# Nanobody swaps against a Streptomyces I36 peptidase inhibitor

The target was a Streptomyces protein of peptidase inhibitor family I36, possibly a single domain of it.

Target sequence: MRKSLFATAVAAAATAAVLLPTGPAASSPARPSATCAIDHFCLYENANGTGRRGSYMKGTDDVKRQGLRAARSAWNRTNQYWCVWSQDEYRGTKVIVQPNEGLKNLGGAYRSALPASSIRC

Starting binder, a 115-residue nanobody (VHH): EVQLVESGGGLVQTGDSLRLSCAASGSITDIYLMAWFRQAPGKQRELVARVSDDGSTKYADFAKVRFTISRDTAKQTVYLQMSSLRPEDTAVYYCAVIWDALRYWGQGTQVTVSS

In silico complex, binder last:
Amino acid sequence: MRKSLFATAVAAAATAAVLLPTGPAASSPARPSATCAIDHFCLYENANGTGRRGSYMKGTDDVKRQGLRAARSAWNRTNQYWCVWSQDEYRGTKVIVQPNEGLKNLGGAYRSALPASSIRC
Amino acid sequence: EVQLVESGGGLVQTGDSLRLSCAASGSITDIYLMAWFRQAPGKQRELVARVSDDGSTKYADFAKVRFTISRDTAKQTVYLQMSSLRPEDTAVYYCAVIWDALRYWGQGTQVTVSS
Repeated sequence: MRKSLFATAVAAAATAAVLLPTGPAASSPARPSATCAIDHFCLYENANGTGRRGSYMKGTDDVKRQGLRAARSAWNRTNQYWCVWSQDEYRGTKVIVQPNEGLKNLGGAYRSALPASSIRC
Repeated sequence: EVQLVESGGGLVQTGDSLRLSCAASGSITDIYLMAWFRQAPGKQRELVARVSDDGSTKYADFAKVRFTISRDTAKQTVYLQMSSLRPEDTAVYYCAVIWDALRYWGQGTQVTVSS
């Protein structure tokens, strides 16, 4: 026959201040890899695939259409060569980017690009 | 390989009109850009007008009012309608195309505008 005894356990709260060391910031990891969709040619405003990106399948007469002042690096994720010109409208000096060439610095400021079936352009 | 066949040049008088034509031959698709240039004696070759595969156009300032570029994509042909011709329009007119990232030139057609 009944009698409940509630035992109230008094837990002593030990307030341990956890002092986590604020060590020197770890070396920043390498910047995330630039992105470029498969089967696209990507141009980047800055070196090393950084800054504003343009992404192309047919090319561009002027990278400003995608908000770049100029392109300084490229990533060719296509099976085609790509030719890149220093001026708009496929003018000026040019550089060739190999099919599926990894991220590449162009060695200057570039404004227009077209795919090509060969290294000729 | 792209070959360009130009026609429509000749001798005309001030105020006349001419229509230039240029057909691109060969089994080619995806001509990216078609254009007309001109070169007067002792001068550099200069753009007159160009038209892209999306239909967008660009004209030199001297051509904006008097000349019209057009293309027929099915025939791979570019036209230059020239109106109100002047003696200073006298030049060899060259067709140009961009295909496969290469620029190709026609042989040129002479346009001579007499007073």

The site included target strand residues C83, W85 and L114 to A116, helix residue R65, and loop residues such as K58, D61, E89, Y90, S117, R120 and C121. Numbering runs sequentially along each chain, without an antibody scheme. All structures and outcomes here were computed, so they reflect a model's picture of the interface rather than any experiment.

Each mutant was built on and compared with the reference, the best design up to that point. Swaps always refer to the binder.

## K58H and D100Q

This pair was predicted to be severely damaging, and the complex could not be modelled reliably. In CDR2, binder K58 had only grazed target E89, whereas D100 in CDR3 had lain against target A116 and S117, hydrogen bonding to S117, including its backbone. Disturbing those bonds was a plausible cause, but the swaps were not separated.

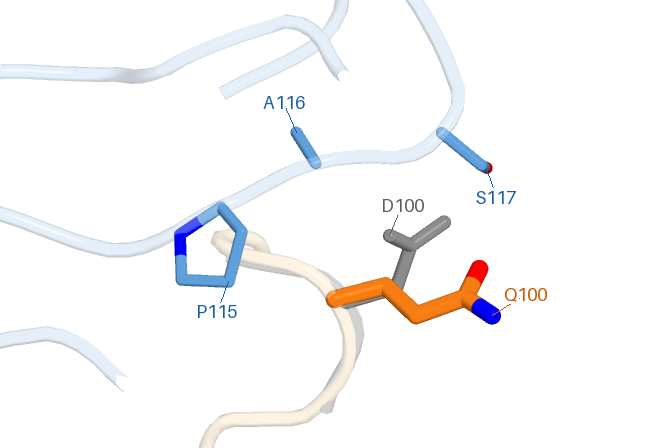
D100Q laid onto the earlier design's pose, with the old side chain gray, the new one orange and target P115, A116 and S117 blue. Throughout, dashed lines are the polar contacts of just the one model drawn; the text follows the consensus of the predictions, so the two can differ.

## L33F

L33F, in CDR1, was predicted to be tolerated. Leucine had only brushed target E89 and Y90, while phenylalanine rested against Y90. The added ring contact brought no clear gain, so the reference kept leucine.

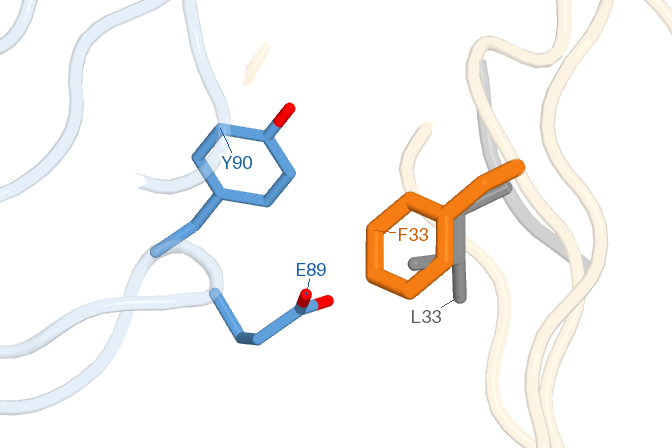
L33F beside target E89 and Y90.

## Y32P and R50Q

Together these swaps were predicted to be damaging. In CDR1, proline kept Y32's contact with target L114 but lost its hydrogen bond and packing with Y90. In CDR2, glutamine replaced R50's salt bridges to target D61 and E89 with a neutral hydrogen bond and packing at E89. New contacts from binder L33 and K58 apparently did not compensate, and either swap could have been responsible.

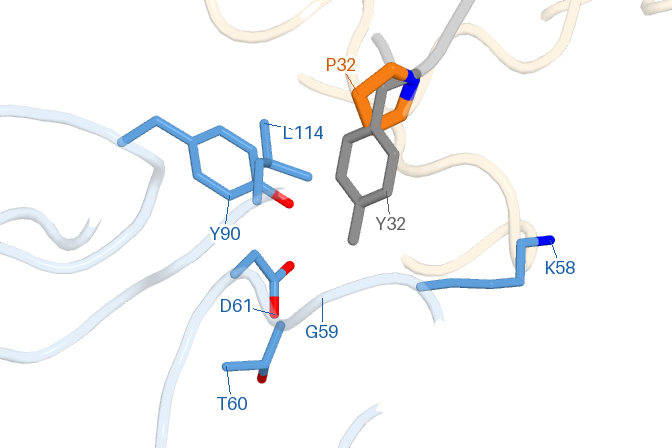
Y32P with target K58, D61, Y90 and L114.

## L102R

The prediction for L102R, in CDR3, was advantageous, and it became the reference. Like leucine, arginine lay against target R120 and C121, but it also put a positive charge near R120. Arginines can stack despite their like charges, although the contacts alone did not explain the gain.

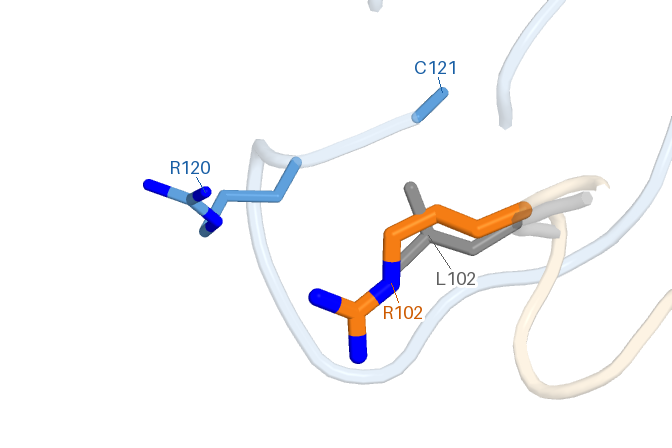
L102R next to target R120 and C121.

## D30N

D30N was predicted to be neutral and was not kept. Neither residue made lasting contact with the target from this CDR1 position, which probably explained why removing the charge mattered little.

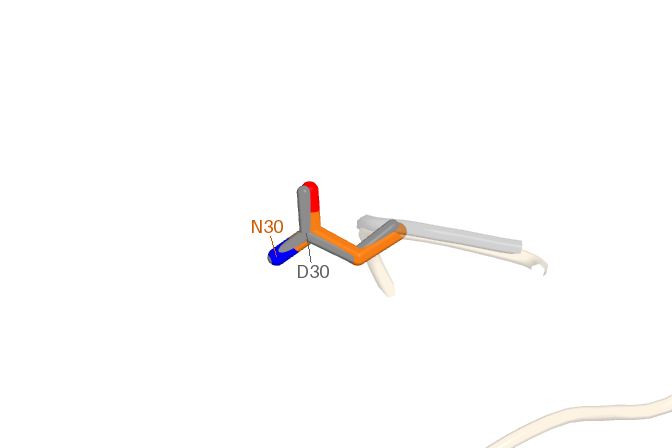
D30N, with no target residue near enough to draw.

## K58R

Arginine at binder position 58 was predicted to be tolerated. In this reference, lysine formed salt bridges with target D88 and E89; arginine preserved them and added packing against E89. Either positive side chain seemed to suit this acidic loop, and lysine stayed.

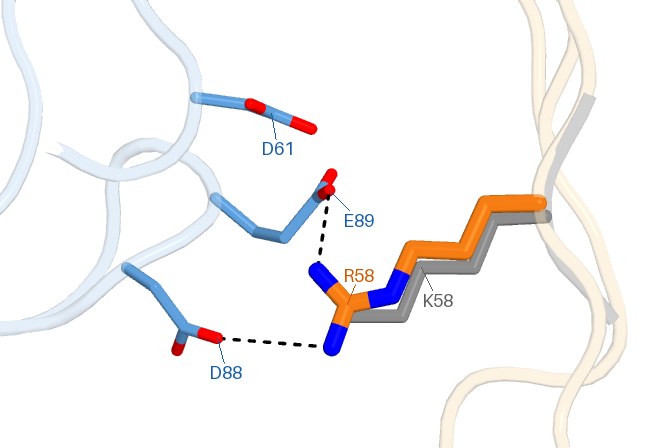
K58R with target D61, D88 and E89.

## R50T

R50T was predicted to be damaging. Arginine had formed salt bridges with target D61 and E89, despite sitting near the positive R65, while threonine made no persistent contact. A short, neutral side chain apparently could not serve these acidic partners.

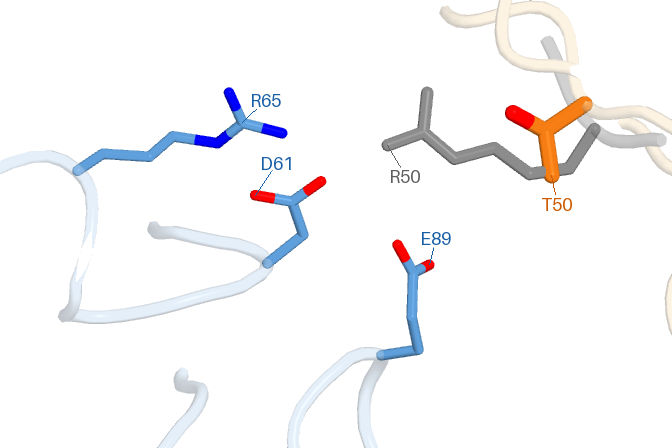
R50T among target D61, R65 and E89.

## L33W and I98Y

The model rated this double swap as severely damaging, and the binder shifted position. Tryptophan settled against target Y90, which L33 had only skimmed. In CDR3, tyrosine gave up I98's contact with Y90 for packing against target L114 and a hydrogen bond to the P115 backbone. Binder Y32 lost its hold on Y90 and L114, despite new contacts from binder L47 and K58. The added bulk may have crowded the Y90 region.

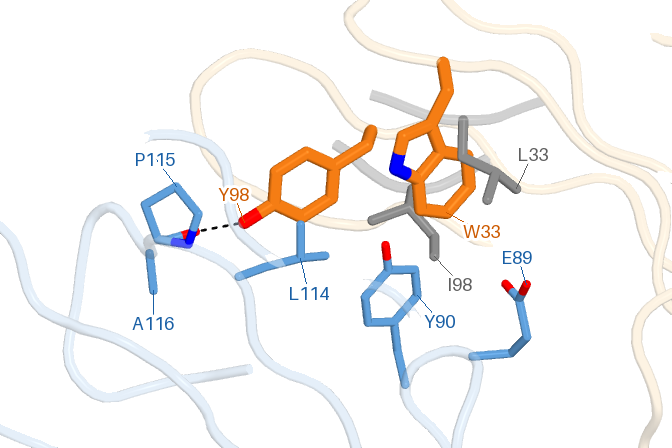
L33W and I98Y around target E89, Y90, L114, P115 and A116.

## I98F

On its own, I98F was predicted to be severely damaging, leaving no trustworthy binding arrangement. Isoleucine had fitted against target Y90. Together with the tyrosine mutant, this suggested that position 98 had too little room for an aromatic ring.

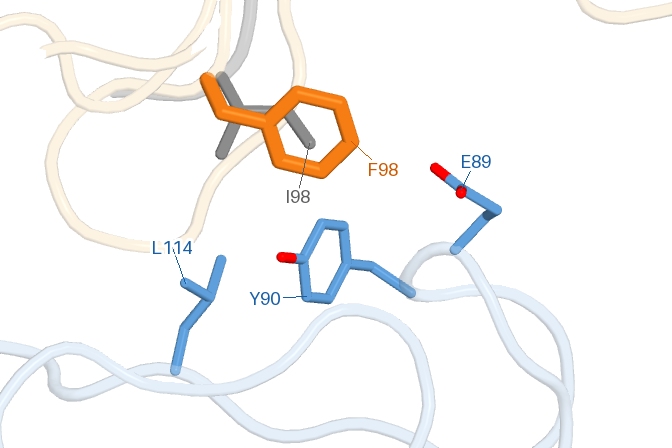
I98F near target E89, Y90 and L114.

## Y32D and S52L

This combination was predicted to be advantageous and became the reference. Aspartate retained contact with target L114 but gave up the tyrosine's hydrogen bond and packing with Y90. In CDR2, leucine reached target D61, where serine had made no regular contact.

Nearby, binder L33 gained packing against target Y90, R50 against E89, and A101 against C83. Binder R50 left target D61 and R65, and D100 lost its packing with S117. The gain could not be assigned to either swap alone.

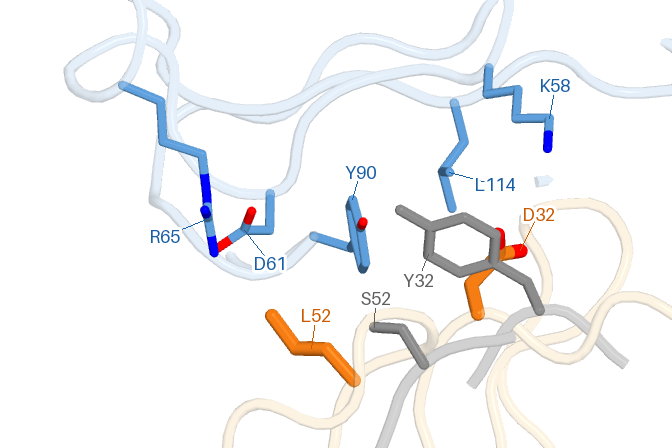
Y32D and S52L with target K58, D61, R65, Y90 and L114.

## R102Y

R102Y was predicted to be highly damaging, with no dependable model of the complex. Arginine had lain along target R120 and C121. Since leucine had also fitted there, the rigid ring was a likelier problem than the loss of charge alone.

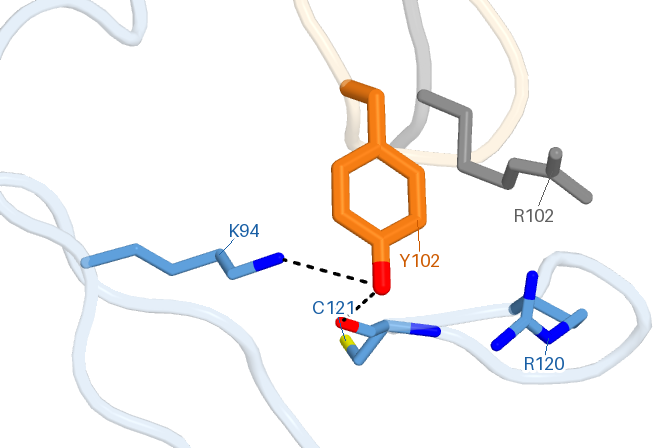
R102Y near target K94, R120 and C121.

## L52T

Shortening L52 to threonine was predicted to be damaging. Leucine's packing against target D61 dwindled to a slight touch. Binder R50 regained its salt bridge with D61, but binder K58 lost its bridge to target E89. Leucine's longer reach therefore seemed useful.

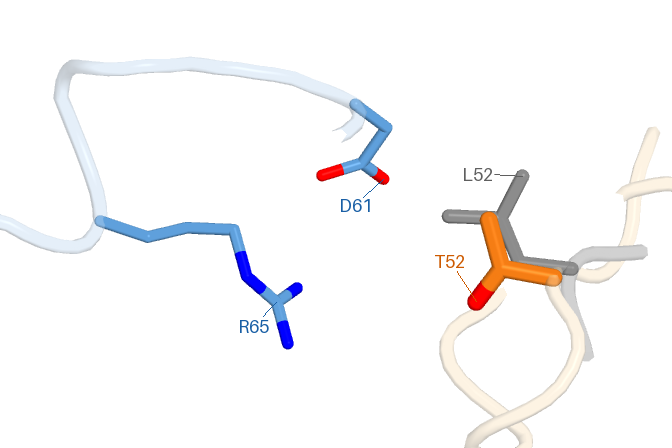
L52T beside target D61 and R65.

## R50K and D100P

A severely damaging outcome was predicted for this pair, and the binder could not be placed with confidence. R50 had packed and formed a salt bridge with target E89, while D100 had hydrogen bonded to target S117. Lysine would preserve the charge but alter its geometry, and proline would remove the carboxylate and constrain CDR3. Their separate effects remained unknown.

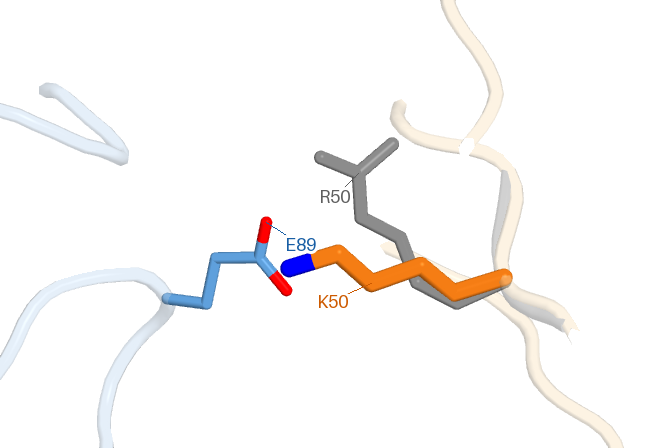
R50K laid onto the earlier design's pose, beside target E89.

## R103A

R103A, in CDR3, was predicted to be severely damaging and yielded no reliable complex. Arginine had only lightly touched target E89, Y90 and R91, which did not explain so large an effect. It may have supported the loop's shape or offset nearby negative charge.

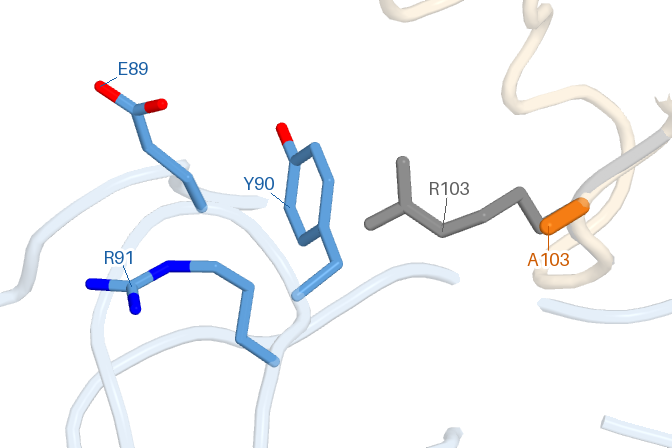
R103A laid onto the earlier design's pose, near target E89, Y90 and R91.

## A101G

Removing a single methyl group with A101G was predicted to be highly damaging. In CDR3, alanine had nestled against target C83 and A116, whereas glycine merely grazed W85, P115 and C121. Binder R50 also traded packing with target E89 for a salt bridge to D61. Glycine probably left a gap and may have loosened the loop.

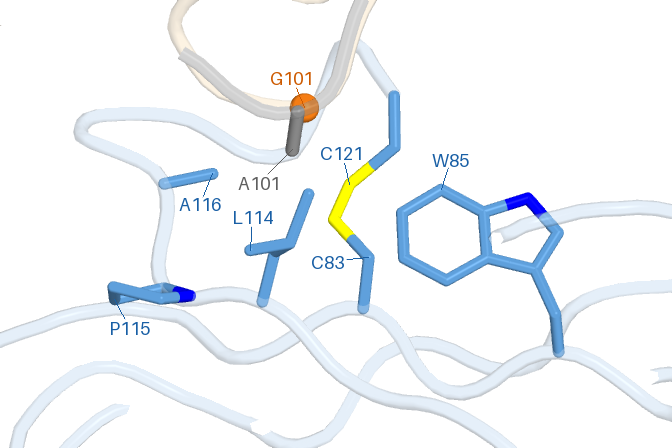
A101G among target C83, W85, L114, P115, A116 and C121.

## L52Y

Tyrosine at binder position 52 was predicted to be severely damaging, and no credible arrangement emerged. Leucine had rested against target D61. With threonine apparently too short and tyrosine perhaps too bulky, the position seemed to favor a medium-sized aliphatic side chain.

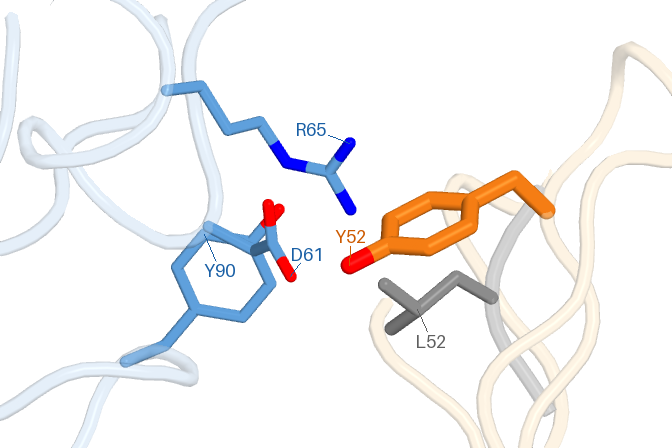
L52Y near target D61, R65 and Y90.

## D54T

D54T, in CDR2, was predicted to be tolerated. Aspartate had formed a salt bridge with target R65, and threonine made no sustained contact, so that bridge appeared to contribute little. The reference kept D54.

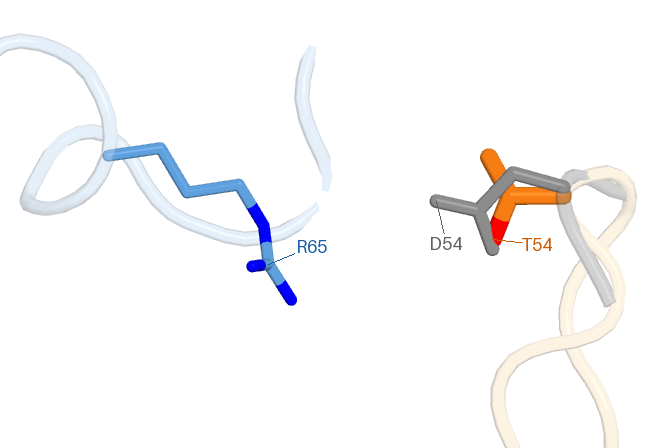
D54T beside target R65.

## D32A

D32A was predicted to be advantageous and became the reference. Aspartate had contacted target L114, while alanine fitted against both L114 and Y90. Binder D100 also recovered its packing with target S117. A small nonpolar group probably suited this hydrophobic patch better than a carboxylate, which is costly to strip of water.

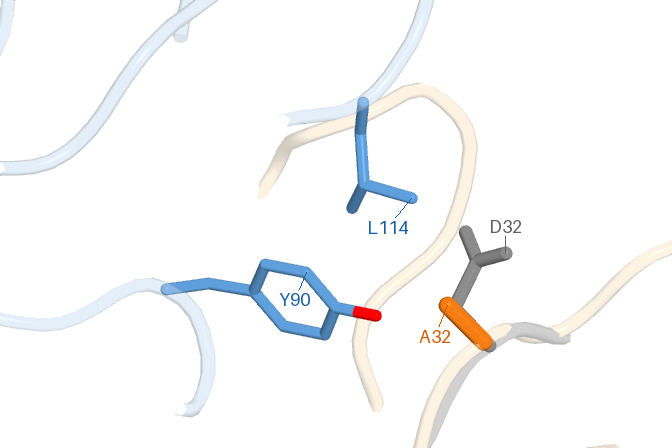
D32A against target Y90 and L114.

## The best design

The best design carried Y32A, S52L and L102R. It was predicted to be a large improvement on the start, with a confidently modelled interface.

Final sequence: EVQLVESGGGLVQTGDSLRLSCAASGSITDIALMAWFRQAPGKQRELVARVLDDGSTKYADFAKVRFTISRDTAKQTVYLQMSSLRPEDTAVYYCAVIWDARRYWGQGTQVTVSS

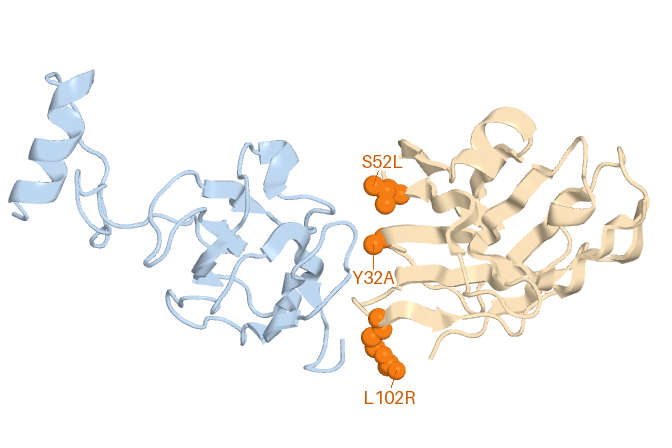
The final complex, with the target pale blue, the binder pale orange and side chains that differ from the start as orange spheres.

## What the target wanted from a binder

The predictions favored compact nonpolar side chains around target Y90 and L114, supplied by binder A32, L33 and I98. Binder A101 provided a methyl group against target C83 and A116, and L52 had a suitable length to meet target D61.

Around target E89, the predictions favored positive charge: arginine at binder position 50, and lysine or arginine at 58. Arginine was also preferred at 102, beside target R120, and at 103, although the contacts explained neither preference. Binder D100 hydrogen bonded to target S117 and seemed worth keeping, though it was only changed alongside other swaps.

The predictions argued against aromatic rings at binder positions 52, 98 and 102, and against trimming R50, L52, A101 or R103. Positions 30 and 54 tolerated losing their charge, and 33 accepted phenylalanine.